Engineer: This site on a ferredoxin from Candidatus Pacearchaeota is mostly loop, mixing exposed backbone with aromatic, aliphatic and acidic side chains. How does an antibody cover the greasy parts while satisfying the polar ones?

The target is: MAKVKVGDNSLEVSDGDSLKESCESLGVLFACEEGVCGTCEVKVLSGGNNLTPPTDAEKTFGVDIKGGKRLACQCCLKKGNVDLEYNPYG

The starting Fv is: VH: EVKLVESGGGLVQPGGSRKLSCAASGFTFSDYFMAWVRQAPGKGPEWVAFIRDNGNYAYYADTVTGRFTISRENAKNTLYLEMSSLRSEDTAMYYCARDLLKGGKFGAFAYWGQGTSVTVSS VL: DVVMTQTPLSLPVSLGDQASISCRSSQSFPNKYALLFLHWYLQKPGQSPKLLIYKLSERFSGVPDRFSGSGSGTDFTLKISRVEAEDLGVYFCSQFIKMPITFGGGTKLEIK

Co-folded model of the target and the binder:
Amino acid sequence: MAKVKVGDNSLEVSDGDSLKESCESLGVLFACEEGVCGTCEVKVLSGGNNLTPPTDAEKTFGVDIKGGKRLACQCCLKKGNVDLEYNPYG
Amino acid sequence: EVKLVESGGGLVQPGGSRKLSCAASGFTFSDYFMAWVRQAPGKGPEWVAFIRDNGNYAYYADTVTGRFTISRENAKNTLYLEMSSLRSEDTAMYYCARDLLKGGKFGAFAYWGQGTSVTVSS
Amino acid sequence: DVVMTQTPLSLPVSLGDQASISCRSSQSFPNKYALLFLHWYLQKPGQSPKLLIYKLSERFSGVPDRFSGSGSGTDFTLKISRVEAEDLGVYFCSQFIKMPITFGGGTKLEIK
Repeated sequence: MAKVKVGDNSLEVSDGDSLKESCESLGVLFACEEGVCGTCEVKVLSGGNNLTPPTDAEKTFGVDIKGGKRLACQCCLKKGNVDLEYNPYG
Repeated sequence: EVKLVESGGGLVQPGGSRKLSCAASGFTFSDYFMAWVRQAPGKGPEWVAFIRDNGNYAYYADTVTGRFTISRENAKNTLYLEMSSLRSEDTAMYYCARDLLKGGKFGAFAYWGQGTSVTVSS
Repeated sequence: DVVMTQTPLSLPVSLGDQASISCRSSQSFPNKYALLFLHWYLQKPGQSPKLLIYKLSERFSGVPDRFSGSGSGTDFTLKISRVEAEDLGVYFCSQFIKMPITFGGGTKLEIK
């Protein structure tokens, strides 16, 4: 069983699941869901290697991958856990 | 003081083209997303497009997609809107707006210019 | 699109009155993060809109403390504790919980 944590809250998910449904349930906003608006940007606190690689949409948008940022709508959790921080103004 | 000055508006026939400019000063232009917002007479504002701080990514309202192009020249502190295939419903005051937030994502329209009027009429 | 509906369309007041302006969204702001994308703008006569309140309740730079914003779910309110002449104009709410970014149609605050 894989686990997604956003701030103080967490959800169990299946291996390979998109982060969209779990993060939305945990309070992350998804204004576009196509990786074009940035509202779903999260900071990866731990478990980043458990996520699928950066997508072309994230690269085009210019997400600060090296700074630990990802667009949650573009990620799947391959296996294991991920711990995320969500600050829509940060 | 943040200052945004739009220019390039005027009267245009349907199907015509127009390029708007916005001269920015009083802040580090390359740090911010910029946007165009329009307002038809007696109506609320309508977001048109925004462009990220480095100019490499832009997003458009469906009502203008394929007809309008937002761009910026950070070296000249200037934002642009190229408009083509203009229709009567494009008639509005066009405002240049600066994002509230430095880089990364768009938050709010914190500063607005005085606007430039575009009228599409035969 | 998320439709932002403002009431009243016109709000006649006397100077010194309290004023309350309503904004209702067609979709719920589901949590505290969503509320950070509810904003208010003021357009004074002959001017462009200006940011007034952002993140639901935060006053933008230079905005007097007689302005306050609140709300949750679909219902949002801007209050002015004592209306002054400089407060007259059209107020717009806006949202960015869903693309496209949308504004209300406006509430005109005017003198009786």

Analyst: We can only compare models, since every structure and binding verdict here is computed, not measured. HC and LC mark the antibody's heavy and light chains, each numbered sequentially; unprefixed residues are the target's.

Engineer: We begin with HC Phe33Tyr/LC Tyr33Phe/LC Phe37Ile. HC Phe33 grazes Phe61, LC Tyr33 lies against Gly27, Leu29, Tyr86 and Pro88, and LC Phe37 meets Leu29, Pro88 and Tyr89.

Analyst: Predicted affinity falls, so the start remains our working design. No reliable pose emerges, leaving the cause uncertain.

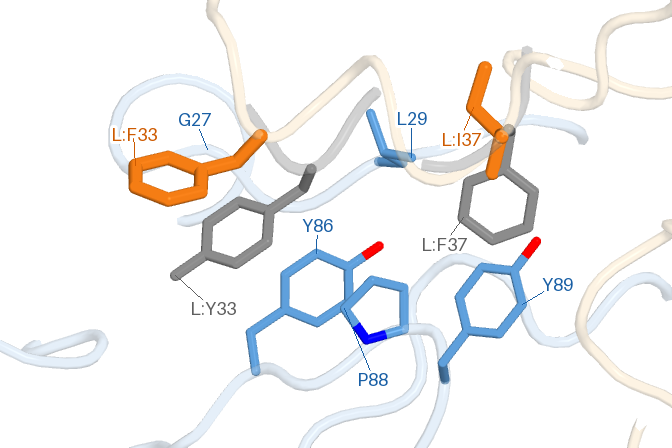
LC Tyr33Phe/LC Phe37Ile overlaid near Leu29 and Pro88, with old side chains gray, new ones orange and target residues blue. The close-ups each come from a single predicted structure, whose polar contacts are dashed; the discussion ignores those that don't recur across predictions.

Engineer: What about HC Gly107Glu/LC Tyr33Leu/LC Ala34Met? Beside that same tyrosine, LC Ala34 brushes Leu29, while HC Gly107 hardly reaches Tyr89.

Analyst: That is computed to be strongly unfavorable, without a dependable pose. Losing a broad ring or burying a charge could contribute.

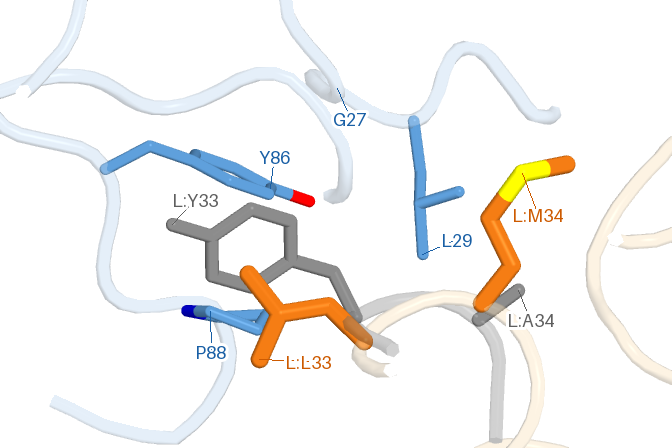
LC Tyr33Leu/LC Ala34Met beside Gly27, Leu29, Tyr86 and Pro88.

Engineer: In HC Gly104Val/LC Lys55Val, the glycine skims Phe61 and the lysine rests on Tyr89.

Analyst: Predicted affinity falls, and the placement is uncertain. Valine may be too short to replace lysine against the ring.

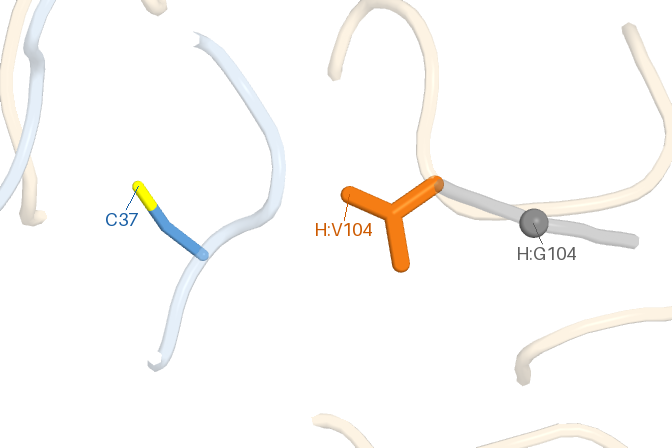
HC Gly104Val overlaid near Cys37.

Engineer: HC Leu101 touches Tyr89, and LC Phe96 touches Thr39. How does HC Leu101Phe/LC Phe96Gln fare?

Analyst: The pair is computed to be unfavorable. With no trustworthy pose, contacts cannot explain why.

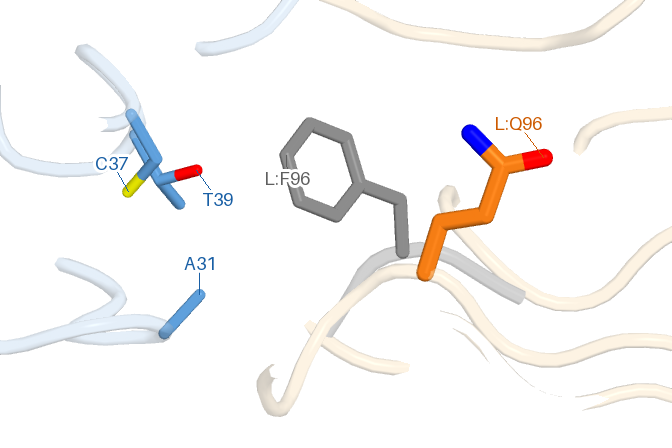
LC Phe96Gln beside Ala31, Cys37 and Thr39.

Engineer: Next is HC Tyr57Ile/LC Leu36Phe/LC Phe96Tyr. HC Tyr57 covers Val36 and Phe61, hydrogen bonding to Val36's backbone. LC Leu36 contacts Tyr89 and bonds to it through its own backbone; LC Phe96 meets Thr39.

Analyst: Predicted affinity falls. The pose is unresolved, though phenylalanine might crowd Tyr89.

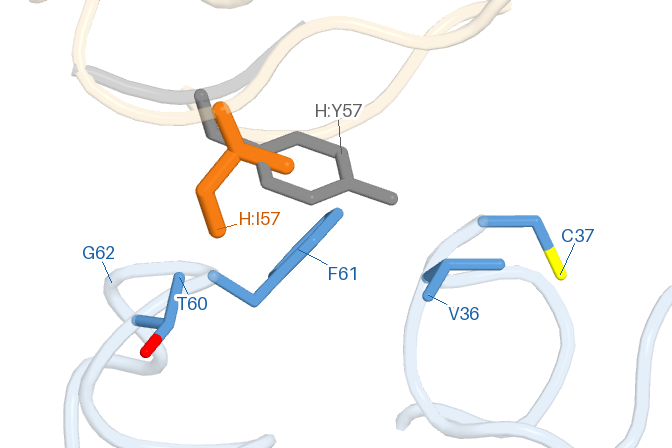
HC Tyr57Ile overlaid near Val36, Thr60 and Phe61.

Engineer: HC Tyr57Val/LC Phe96Leu/LC Lys98Arg revisits two of those positions. LC Lys98 touches Ala31, bonds to Phe30's backbone and forms a salt bridge with Glu33.

Analyst: Predicted affinity holds about level, so the working design stays. Valine touches Val36, Thr60 and Phe61, but leucine and arginine make only glancing contact. Gains elsewhere, including a backbone bond from HC Gly107 to Tyr89, may offset the lost polar contacts.

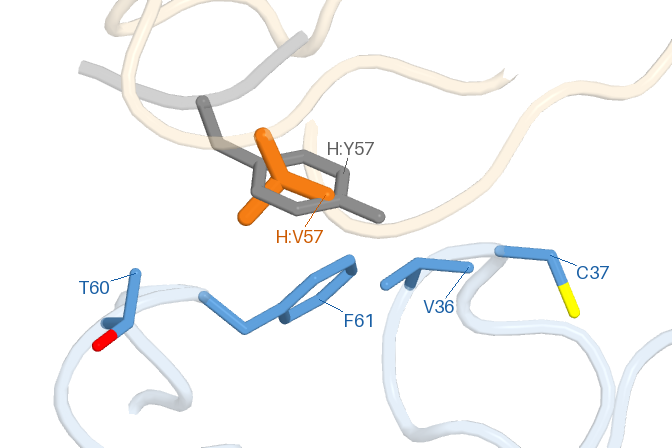
HC Tyr57Val beside Val36, Thr60 and Phe61.

Engineer: And LC Ala34Tyr/LC Lys55Ile/LC Phe96Pro? The originals brush Leu29 and contact Tyr89 and Thr39, respectively.

Analyst: Predicted affinity falls sharply, with no credible pose. Tyrosine may not fit, or proline may distort CDR-L3.

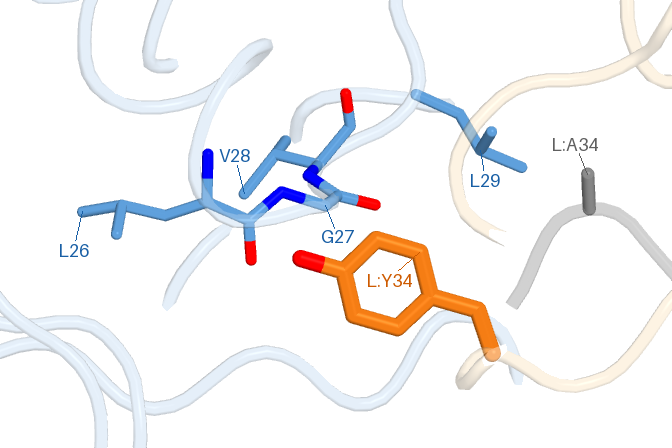
LC Ala34Tyr overlaid near Leu26, Gly27, Val28 and Leu29.

Engineer: Consider LC Asn31Gln/LC Met99Arg. The asparagine bonds to Gly27's backbone; the methionine touches Ala31 and Cys37, pairing backbones with Ala31.

Analyst: This is computed to be very unfavorable, and the pose is doubtful. Glutamine could overshoot Gly27, while arginine brings charge to nonpolar contacts.

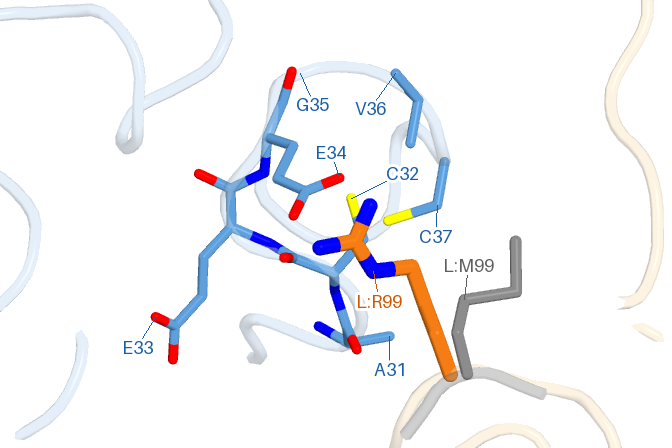
LC Met99Arg overlaid near Ala31, Cys32 and Cys37.

Engineer: Now take HC Tyr57Phe/HC Gly107Ile/LC Leu36Ser. The tyrosine bonds to Val36; the glycine grazes Tyr89, which the leucine holds.

Analyst: Predicted affinity rises, making this the working design. Phenylalanine loses the hydrogen bond but still covers Val36 and Phe61. Serine keeps both the backbone bond and the contact with Tyr89. Isoleucine and framework LC Tyr54 now press against that ring, while LC Phe37 leaves it. Better enclosure of Tyr89 is a plausible reason.

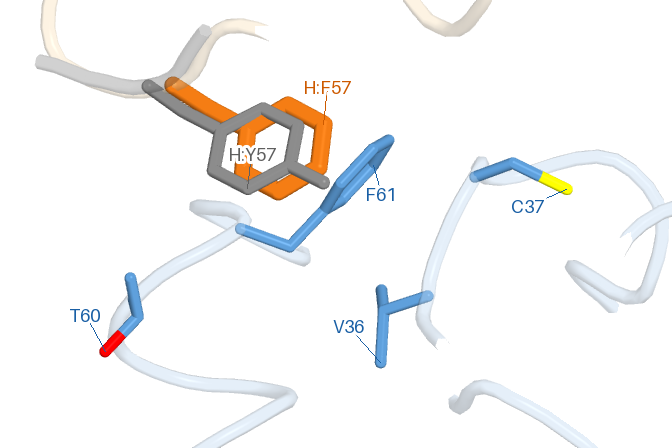
HC Tyr57Phe beside Val36, Thr60 and Phe61.

Engineer: From there, what does LC Tyr54Phe/LC Phe96Tyr do? The former sits against Tyr89, the latter now against Ala31 and Thr39.

Analyst: It is computed to be favorable, and we carry both forward. Both rings keep their contacts, and the new hydroxyl may help through a hydrogen bond to Cys37's backbone. LC Phe96Tyr lost earlier in different company, so context matters.

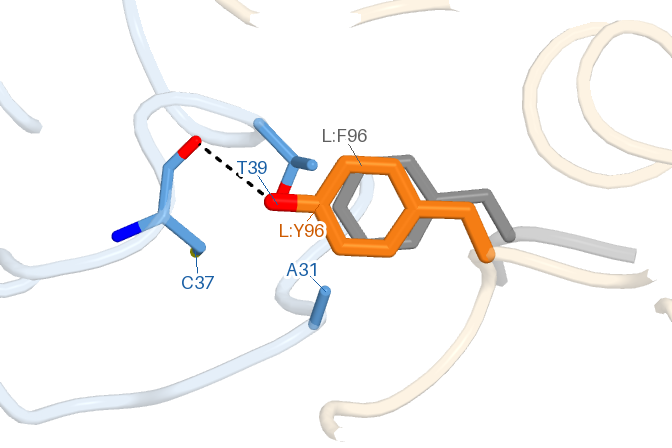
LC Phe96Tyr beside Ala31, Cys37 and Thr39.

Engineer: LC Asn31Gly/LC Lys55Val alters the residue bonded to Gly27 and the lysine on Tyr89.

Analyst: Predicted affinity falls steeply. No pose is convincing, but both mutations shorten side chains that reached the target.

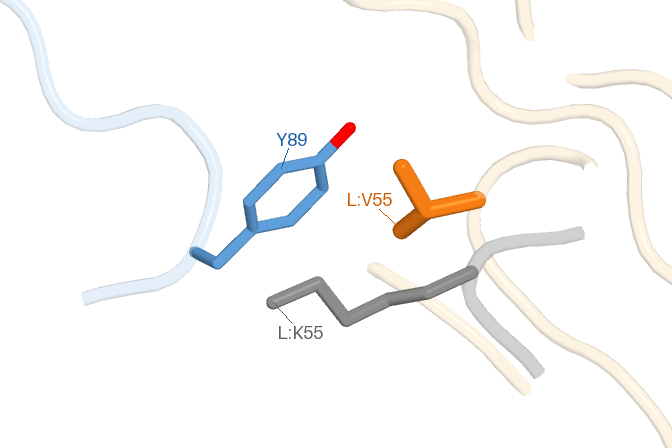
LC Lys55Val beside Tyr89.

Engineer: What of LC Tyr33Phe/LC Ser36Val/LC Tyr96His? LC Tyr33 spans Gly27, Tyr86 and Pro88, the serine holds Tyr89, and LC Tyr96 bonds to Cys37.

Analyst: The trio is computed to be markedly unfavorable. Three hydroxyls disappear, but without a settled pose I cannot say which matters, if any.

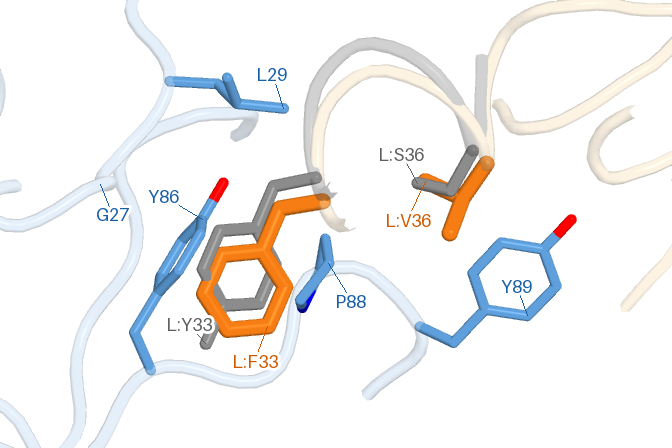
LC Tyr33Phe/LC Ser36Val near Gly27, Pro88 and Tyr89.

Engineer: With HC Tyr59Phe/HC Leu101Glu/LC Ser36Ala, we change one contact to Val36 and two to Tyr89.

Analyst: Predicted affinity falls a long way, and the pose is unclear. Glutamate may be costly to shield from water beside Tyr89.

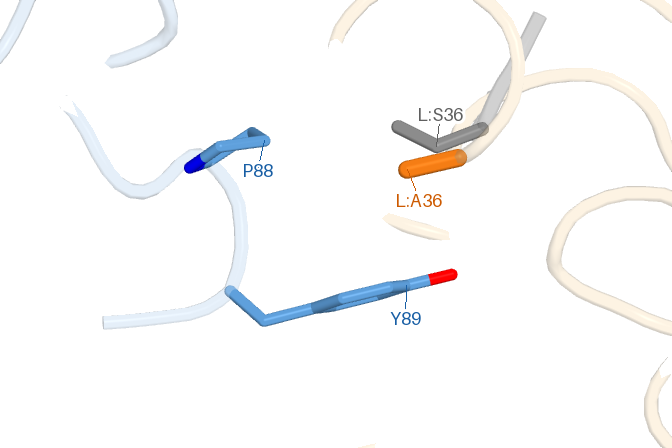
LC Ser36Ala beside Pro88 and Tyr89.

Engineer: Then comes HC Phe33Tyr/HC Leu101Ile/LC Phe37Met. In order, the originals skim Phe61, touch Tyr89, and contact Leu29 and Pro88.

Analyst: Predicted affinity rises, and this becomes the working design. Isoleucine stays on Tyr89, while tyrosine and methionine touch the target only lightly. The benefit may be indirect: HC Asn56 and HC Tyr59 gain bonds to the backbones of Thr60 and Val36, although HC Arg52 loses one to Gly62.

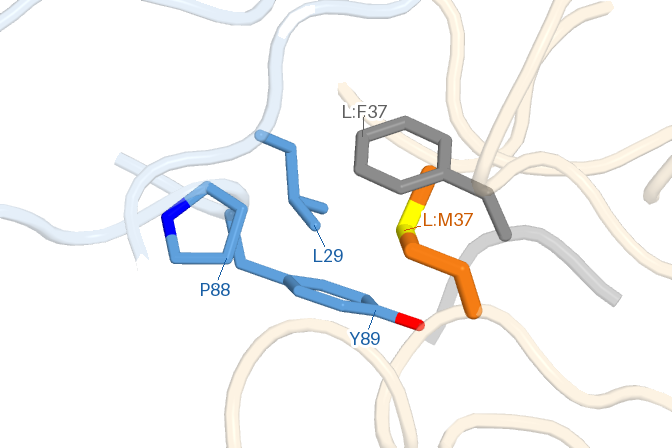
LC Phe37Met beside Leu29, Pro88 and Tyr89.

Engineer: How about HC Tyr33Phe/HC Asn56Ile/HC Ile107Gly? The tyrosine grazes Cys37 and Phe61, the asparagine bonds to Thr60, and the isoleucine rests on Tyr89.

Analyst: Those are computed to be highly unfavorable. Phenylalanine makes no lasting contact, and the new isoleucine cannot supply the Thr60 bond. Tyr89 gains LC Met37 but loses close packing from HC position 107, LC Ser36 and LC Phe54. Both losses probably contribute.

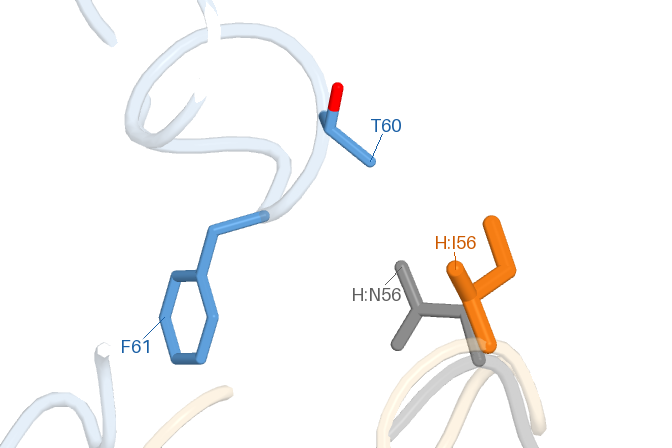
HC Asn56Ile beside Thr60 and Phe61.

Engineer: HC Ile107Leu/LC Ser36Leu/LC Tyr96Phe changes two neighbors of Tyr89, plus the ring now simply lying against Ala31 and Thr39.

Analyst: Predicted affinity falls heavily. All three replacements retain their contacts, though HC Asn56 loses its Thr60 bond. The contacts hardly explain so large a drop.

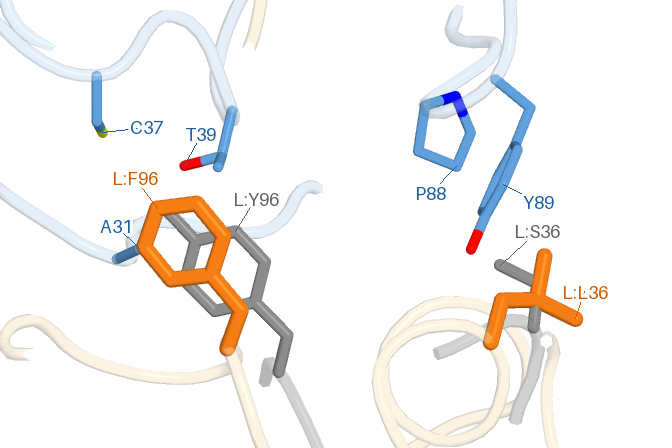
LC Tyr96Phe/LC Ser36Leu near Ala31, Thr39 and Tyr89.

Engineer: And HC Tyr59Met/HC Ile101Phe/LC Tyr96Lys? HC Tyr59 bonds to Val36 and touches Cys37; the others meet Tyr89 and the Ala31–Thr39 patch.

Analyst: The set is computed to be strongly unfavorable, with no secure pose. Methionine cannot replace the hydroxyl's bond, which may be part of it.

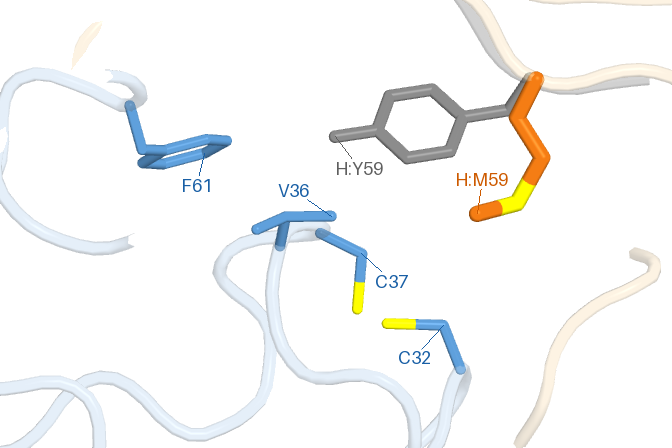
HC Tyr59Met overlaid near Cys32, Val36 and Cys37.

Engineer: HC Arg52Val/HC Tyr59His changes that tyrosine again, along with an arginine that lies on Phe61 and bonds to its backbone.

Analyst: Predicted affinity falls. Histidine preserves the tyrosine's contacts, but valine scarcely reaches Phe61. Losing arginine's reach seems the likelier cause, despite new bonds from HC Asn54 to the Thr60 and Phe61 backbones.

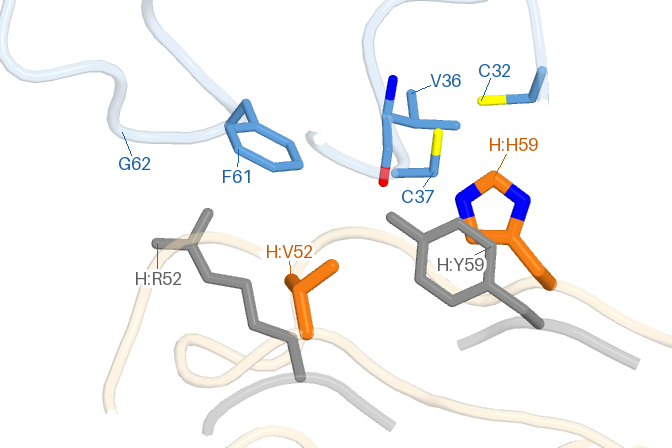
HC Arg52Val/HC Tyr59His near Val36, Cys37 and Phe61.

Engineer: Which design comes out best overall?

Analyst: The one carrying HC Phe33Tyr/HC Tyr57Phe/HC Leu101Ile/HC Gly107Ile/LC Leu36Ser/LC Phe37Met/LC Tyr54Phe/LC Phe96Tyr. Its predicted affinity is far above the start's, and its interface is modeled with confidence.

Its sequence is: VH: EVKLVESGGGLVQPGGSRKLSCAASGFTFSDYYMAWVRQAPGKGPEWVAFIRDNGNFAYYADTVTGRFTISRENAKNTLYLEMSSLRSEDTAMYYCARDLIKGGKFIAFAYWGQGTSVTVSS VL: DVVMTQTPLSLPVSLGDQASISCRSSQSFPNKYALSMLHWYLQKPGQSPKLLIFKLSERFSGVPDRFSGSGSGTDFTLKISRVEAEDLGVYFCSQYIKMPITFGGGTKLEIK

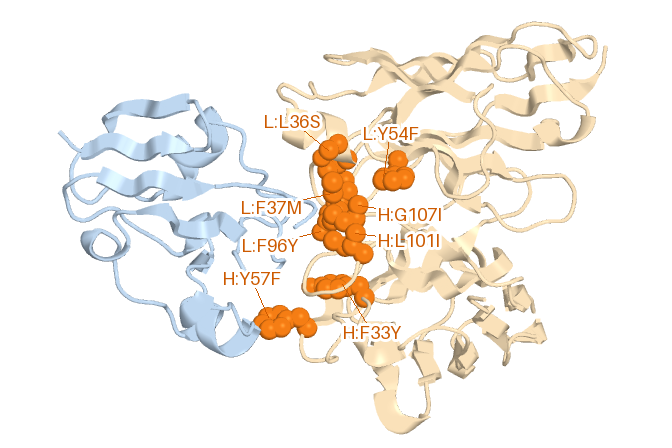
The final complex, target pale blue and binder pale orange, with side chains that differ from the start as orange spheres.

Engineer: So what does this target want?

Analyst: No round isolates a mutation, so these are patterns. The predictions favor surrounding Tyr89 with isoleucines at HC 101 and 107, the ring of LC Phe54, the long chain of LC Lys55 and the small, backbone-bonded LC Ser36. They favor aromatic cover from HC Phe57 on Val36 and Phe61, LC Tyr96 on Ala31 and Thr39, and LC Tyr33 from Gly27 to Pro88.

Exposed backbone takes hydrogen bonds from HC Arg52, HC Asn56, HC Tyr59 and the backbone of LC Met99. Lysines answer the acids: HC Lys105 pairs with Glu41, and LC Lys98 with Glu24 and Glu33.

The predictions discourage glutamate or phenylalanine substitutions at HC 101, glutamate at HC 107, bulk at LC 34, and replacing LC Asn31, LC Tyr33 or LC Lys55, though those warnings rest on uncertain poses.